The target is Immunity protein 26 from Gammaproteobacteria.

Target sequence: MAIKHKAGSVVKIELESGEFCFAHVLKDPLIAFYDLKVKEIPPINVLINSPILFKVWVMKYAVTSGRWPIIGQSPLTEELRAPVTFFKQSPMNDNLFLYRNSEIQDGPVSAGDCEGLERAAVWDPEHIEDRLRDHFLGVPNKWVESLKIK

Starting minibinder sequence: MIEIKIEGNLIIFRKGEYEAYLDTETGYAIPKKGDKYAPILVLVADEYDEEKVKKVGEFLIEEAEEVLK

The predicted pose of the binder on its target:
């Protein structure tokens, strides 16, 4: 039976040493990642109270391959259904643009207008795992650094 | 010097062991070094003239060199 990529799925992400992080599948291809790392899997209704660490676009096979097993479902809140704004930066002139709902919403904008936004990029599951490991070790992640404003 | 090869919507950039692929229809851009790759950038879909192709190639190869070195 094929594993479906479905909004509302909660997935388990095993890092090294039997430690787990969790993510919530949103509107394809968006996934939200919880700021939680534990050795014992909590109930879904408990883990979803953790803060959201980041939301990014992720390759669908992160879920459909079974790499991140689905451990349950939880309906998306209004916050998790909300569109996410990303930034894009032109390689031609370094101009910055806000991108939401599959279109450019504003630009050129300032670097300040992009504060806290992710760059429009699609993440591979192993790069996400590196990002999560680095976050919980308190060190910079090279993929995040590579995606900052240039 | 960046080597540029164009195959329809696909533009391939090479400099030594570094590569980048750009799909001009979607704006997907992949910095690479051999079997290693960085997160896929989603650039604005564009019509690339010769000057734009050179500039985006420099950007993508520099990205590959920075992250995948």
């Amino acid at each position: 039976m094929a594993i479906k990529h479905k909004a509302g799925s909660v997935v388990k992400i095993e890092l090294e040493s039997g430690e787990f992080c969790f993510a919530h599948v949103l509107k394809d291809p968006l996934i939200a990642f919880y700021d939680l790392k534990v050795k014992e899997i909590p109930p879904i209704n408990v883990l979803i109270n953790s803060p959201i660490l980041f939301k990014v676009w992720v390759m669908k096979y992160a879920v459909t391959s079974g790499r991140w097993p689905i451990i349950g479902q939880s309906p998306l809140t209004e916050e998790l259904r909300a569109p996410v704004t990303f930034f894009k930066q032109s390689p031609m002139n370094d101009n910055l643009f806000l991108y939401r709902n599959s279109e450019i919403q504003d630009g050129p904008v300032s670097a300040g207008d992009c504060e806290g936004l992710e760059r429009a990029a699609v993440w591979d599951p192993e790069h996400i795992e590196d990002r999560l490991r680095d976050h919980f070790l308190g060190v910079p992640n090279k993929w995040v650094e590579s995606l900052k404003i240039k | 010097m960046i080597e540029i090869k164009i195959e329809g919507n696909l533009i391939i950039f090479r400099k030594g062991e570094y590569e980048a692929y750009l799909d001009t229809e979607t704006g997907y851009a992949i910095p690479k070094k051999g079997d290693k790759y960085a997160p896929i950038l989603v650039l604005v879909a564009d019509e690339y003239d010769e000057e734009k192709v050179k500039k985006v190639g420099e950007f993508l190869i520099e990205e590959a060199e920075e992250v995948l070195k």

All structures and outcomes here were computed with a structural model, so they are plausible predictions that no experiment has checked.

The first variant made the change L68I in the starting design, which served as the initial reference. L68 sat in a loop at the binder's C-terminal end, resting against the target's W143. This variant is expected to be a far weaker binder. It could not be placed reliably on the target. Isoleucine is as hydrophobic as leucine but branches closer to the backbone, so it may have had the wrong shape to reach the tryptophan.

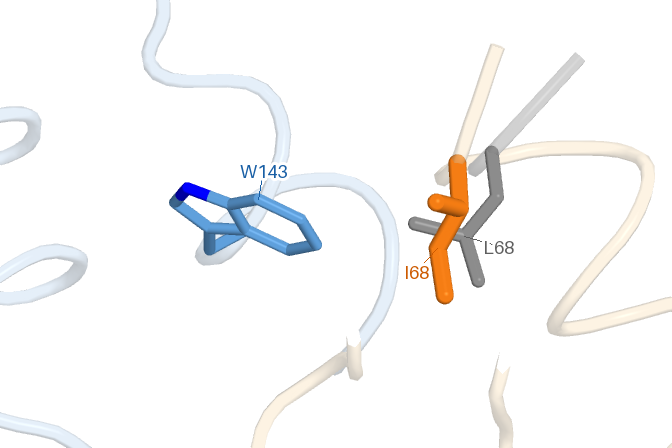
L68I beside the target's W143, with the old side chain in gray, the new one in orange and the target residue in blue. Here and below, any dashes link polar atoms that lie close in one sampled model; only those that persist from model to model count as bonds in the text.

V42Y altered the binder's fifth strand, where the valine touched the target's W57 and A120 and shared a backbone hydrogen bond with A120. In this background, the change is expected to hurt. The modelled complex was too uncertain for its contacts to explain why.

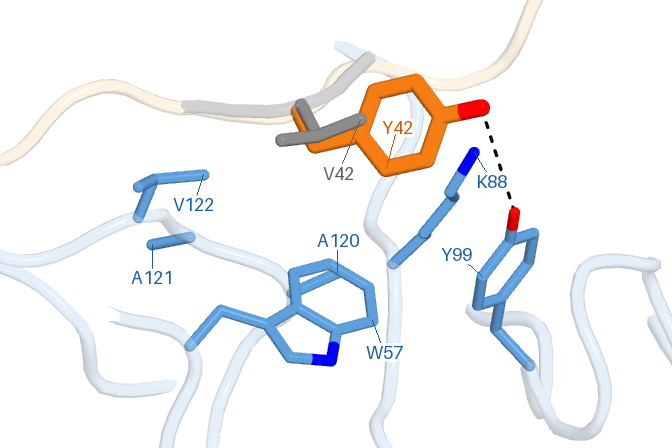
V42Y among the target's W57, K88, Y99 and A120.

Near the end of the binder's helix, V67 lay against the target's W143 and S146. Replacing it through V67R gave what is expected to be a weaker binder. No dependable binding arrangement emerged, perhaps because a long, charged side chain was a poor substitute for a compact nonpolar one beside the tryptophan.

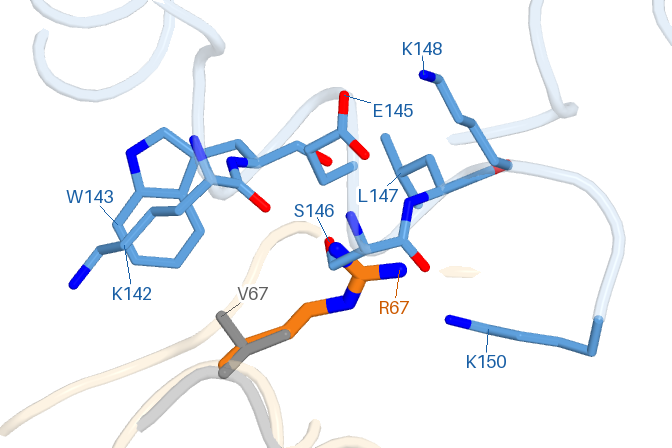
V67R laid onto the reference's pose, near the target's K142, W143, S146 and L147.

V67D put a short, acidic residue in place of the same valine and its contacts with the target's W143 and S146. This is also expected to hurt, and the binder's placement was again unclear. Since both charges fared poorly, the loss of nonpolar packing was the likelier problem.

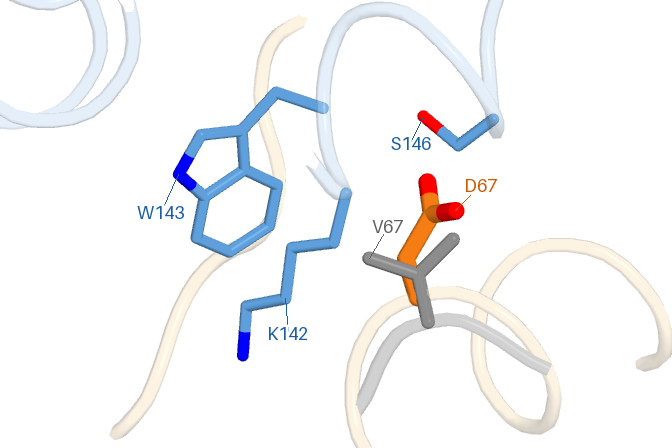
V67D laid onto the reference's pose, near the target's K142, W143 and S146.

L68A trimmed the binder leucine that touched the target's W143 down to a methyl group. A much weaker binder is expected. The model settled on no trustworthy complex, and alanine was probably too short to cover the tryptophan's ring.

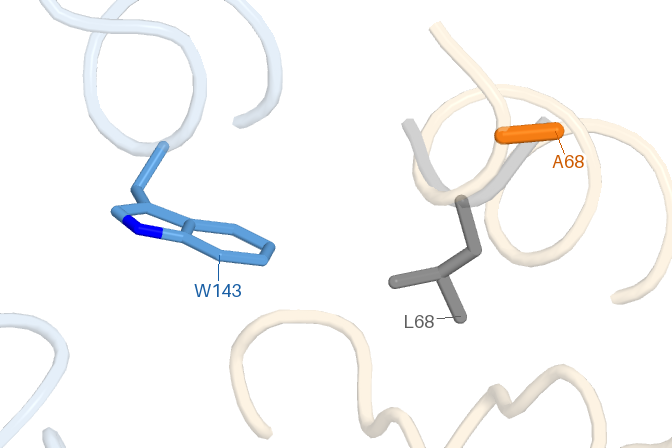
L68A laid onto the reference's pose, next to the target's W143.

Back on the fifth strand, I40V shortened a residue that held the target's V122 through a hydrogen bond between backbones. It is expected to make little difference, and I40 stayed. The valine kept that bond and touched the target's M59. The binder's L43 and V44 also met the target's P91 and S90, respectively, while its K55 let go of the target's M92. These shifts apparently added up to very little.

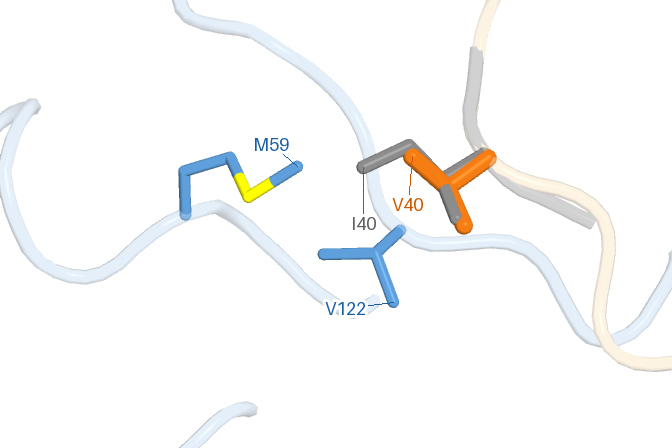
I40V with the target's M59 and V122.

Y37H changed a binder loop residue that lay against the target's D124 and H127, with a hydrogen bond to D124 and a backbone hydrogen bond to H127. The variant is expected to be a stronger binder, and it became the reference. Histidine preserved both bonds but gave up the packing. With no new contact to account for the gain, one possibility is that a smaller, more polar ring better suited the surroundings of the acidic D124.

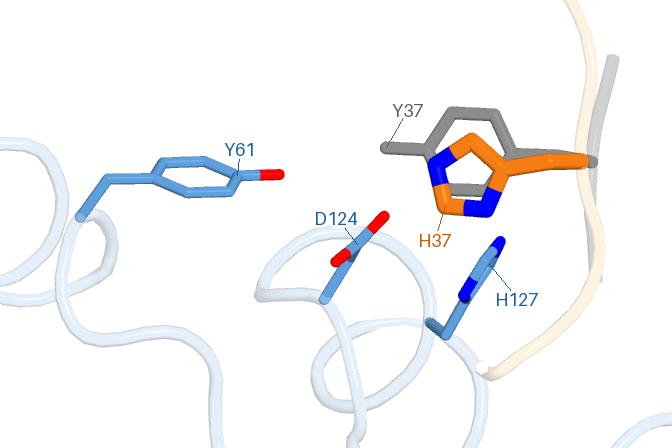
Y37H near the target's Y61, D124 and H127.

With H37 in place, I40S put a small polar residue at the position paired with the backbone of the target's V122. Binding is expected to stay about the same, and the change was not kept. Serine made the same hydrogen bond, suggesting that this contact did not need a large hydrophobic side chain.

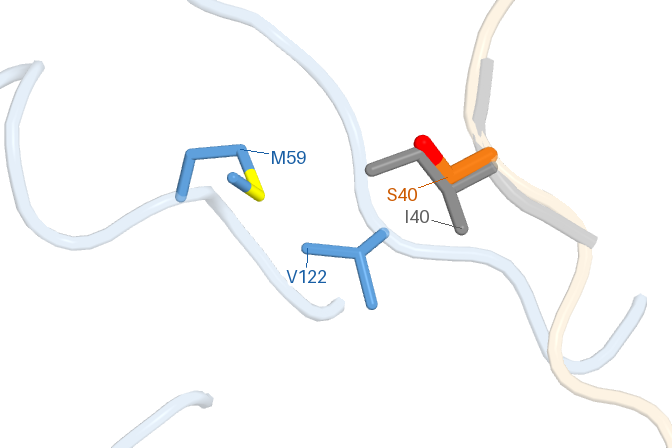
I40S alongside the target's M59 and V122.

One position along, L41F enlarged a leucine that only grazed the target's R119, A120, A121 and L147. This is expected neither to help nor to hurt, so L41 remained. The ring settled against R119 and L147. Elsewhere, the binder's L43 reached the target's P91, and its E63 hydrogen-bonded to the target's S146. The binder's V67 traded packing with S146 for a backbone hydrogen bond to the target's K142. The added contacts brought no clear predicted benefit.

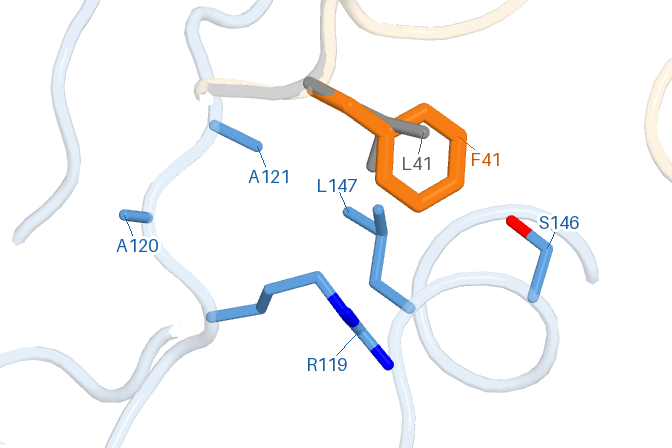
L41F with the target's R119, A120, A121 and L147.

V42Y was then tried on the reference carrying H37. Here the valine contacted the target's W57, A120 and A121, and its backbone paired with A120. This time the change is expected to help, and it was carried forward. Tyrosine retained the W57 and A120 contacts and extended to the target's K88 and Y99, forming a hydrogen bond with Y99. Its ring and hydroxyl plausibly suited a patch with both nonpolar surface and a polar partner. Only Y37H separated this variant from the earlier V42Y, so the effect depended on the background, though the contacts did not reveal how.

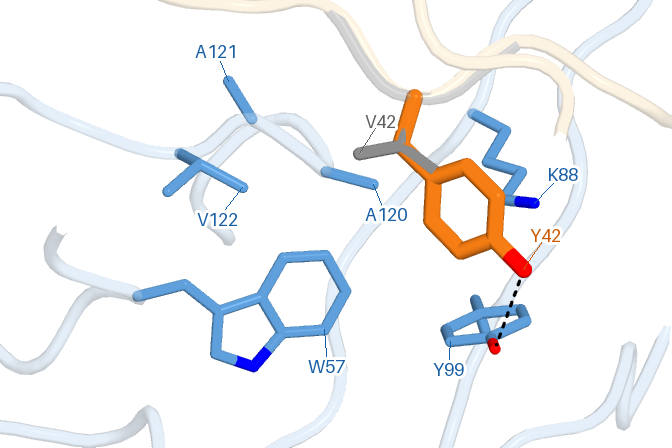
V42Y surrounded by the target's W57, K88, Y99, A120 and A121.

I40K introduced a long, positive side chain where the binder's backbone bonded to the target's V122. It is expected to hurt badly. The lysine kept that bond and formed a salt bridge with the target's D124, while the binder's H37 leaned onto the target's H127. However, the binder's P39 lost the target's W123, and its Y42 lost the hydrogen bond to the target's Y99. The new ion pair may have come at the price of disturbing the surrounding fit.

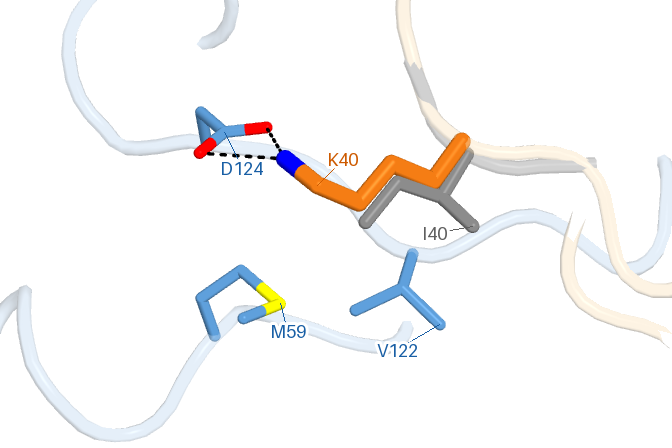
I40K near the target's M59, V122 and D124.

Y42I replaced the binder tyrosine that touched the target's W57, K88, Y99 and A120 and hydrogen-bonded to Y99. The result is expected to be a weaker binder. Isoleucine held on to W57, K88 and the backbone bond with A120, and it picked up the target's V122. It made no contact with Y99, which suggests that the tyrosine's reach and hydroxyl mattered in this background.

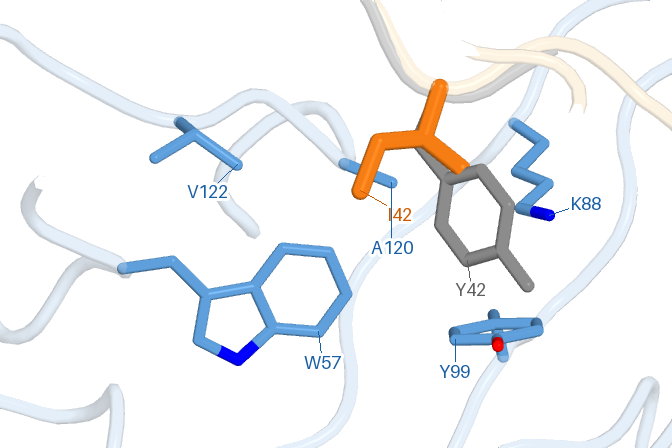
Y42I amid the target's W57, K88, Y99, A120 and V122.

On the binder's helix, K52M removed the charge from a residue lying against the target's M92. The change is expected to hurt severely. Methionine still touched M92, but the binder's Y48 no longer did, and its V44 came away from the target's K88 and F97. The lysine may have helped position the loop that carried those residues.

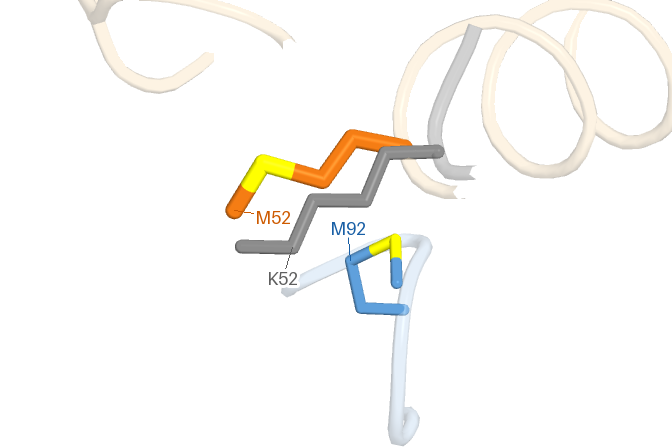
K52M next to the target's M92.

H37R changed the binder histidine that made a hydrogen bond to the target's D124 and a backbone hydrogen bond to the target's H127. A stronger binder is expected, and this variant, carrying R37 and Y42, took over as the reference. Arginine kept the bond to H127 and formed a salt bridge with D124. A dependable positive charge probably complemented the aspartate better than the mostly neutral histidine had.

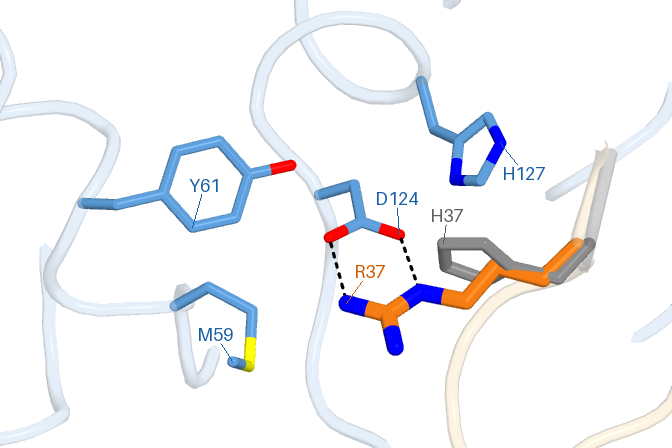
H37R with the target's M59, Y61, D124 and H127.

L41V shortened the strand residue that brushed the target's R119, A120, A121 and L147. This change is expected to hurt. Valine made the same faint contacts, and the binder's L43 and F59 gained the target's P91 and K150, respectively. The likely cost was next door, where the binder's Y42 lost its packing with the target's W57 and Y99, along with the hydrogen bond to Y99.

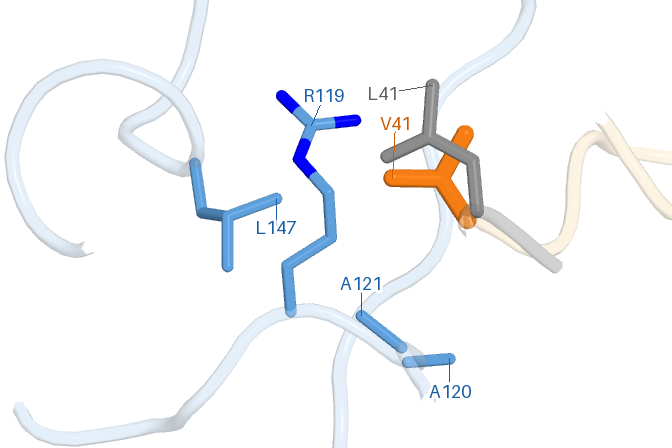
L41V beside the target's R119, A120, A121 and L147.

R37F put a nonpolar ring in place of the arginine, which had a salt bridge to the target's D124 and a backbone hydrogen bond to its H127. The variant is expected to be a much weaker binder. Phenylalanine kept the backbone bond and rested on both residues, while the binder's P39 slipped off the target's W123. Unlike tyrosine, histidine and arginine, it offered D124 no polar partner, which probably explained much of the drop.

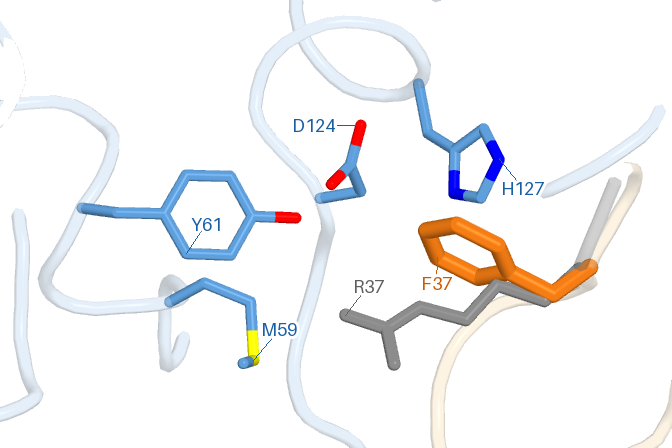
R37F near the target's M59, Y61, D124 and H127.

L68M exchanged the leucine against the target's W143 for a flexible, unbranched side chain. Essentially unchanged binding is expected, and L68 was retained. Methionine only skimmed W143, while the binder's V67 gained packing with the target's K142. It may have preserved enough hydrophobic reach to stand in for leucine, as alanine and isoleucine had not in the starting design.

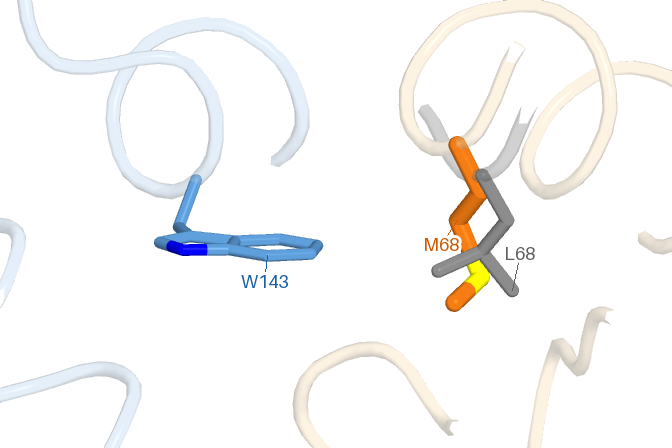
L68M alongside the target's W143.

Y48M altered a binder loop residue that had only a glancing contact with the target's M92. It is expected to hurt a great deal. Methionine found no lasting contact with the target, but so small a loss hardly explained the result. The tyrosine's ring might have been supporting the binder's own structure.

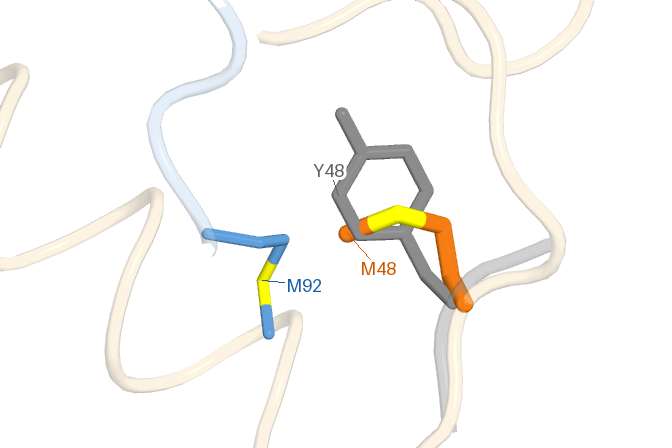
Y48M with the target's M92.

V67K replaced the helix valine that sat against the target's W143 and S146 and made a backbone hydrogen bond to its K142. This variant is expected to be a far weaker binder. The lysine instead touched the target's S102, suggesting that the binder had shifted. The binder's P39 also lost the target's W123, and its K55 lost a hydrogen bond to the backbone of the target's M92. As with arginine and aspartate, a charged residue seemed unable to fill the valine's place.

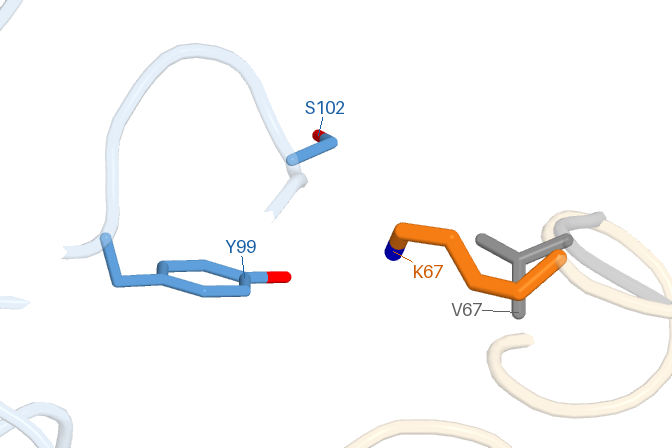
V67K near the target's Y99 and S102, with the reference binder laid onto the variant's pose.

The best design overall carried Y37R/V42Y. It is expected to be a far stronger binder than the starting design, and its interface was predicted with confidence.

Final minibinder sequence: MIEIKIEGNLIIFRKGEYEAYLDTETGYAIPKKGDKRAPILYLVADEYDEEKVKKVGEFLIEEAEEVLK

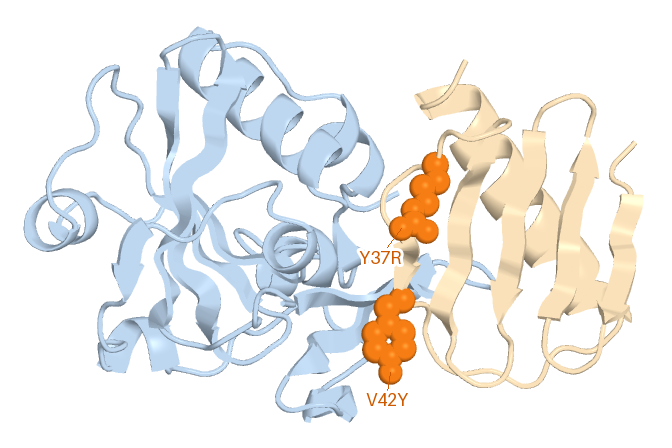
The whole final complex, with the target in pale blue, the binder in pale orange and the Y37R/V42Y side chains as orange spheres.

For this target, the predictions favor a binder strand whose positions 40 and 42 pair with the backbone of the target's V122 and A120. Just before that strand, position 37 needs a polar partner for the target's D124: arginine did best, histidine improved on tyrosine, and phenylalanine fared poorly. Position 42 favors a tyrosine spanning the target's W57, K88 and Y99, although that benefit appeared only after the binder's Y37 had been replaced. Position 40 accepted isoleucine, valine or serine, and position 41 accepted leucine or phenylalanine.

Around the target's W143, the predictions favor nonpolar side chains, supplied by the binder's P39, a valine at 67 and a leucine or methionine at 68. Near the target's M92, they favor keeping the binder's Y48 and K52, neither of which tolerated methionine. They also argue against a charge at 67, alanine or isoleucine at 68, lysine at 40 and valine at 41. Those last two changes kept their own contacts while disturbing those of the binder's Y42, so a change on this strand should also be judged by what happens to its neighbors.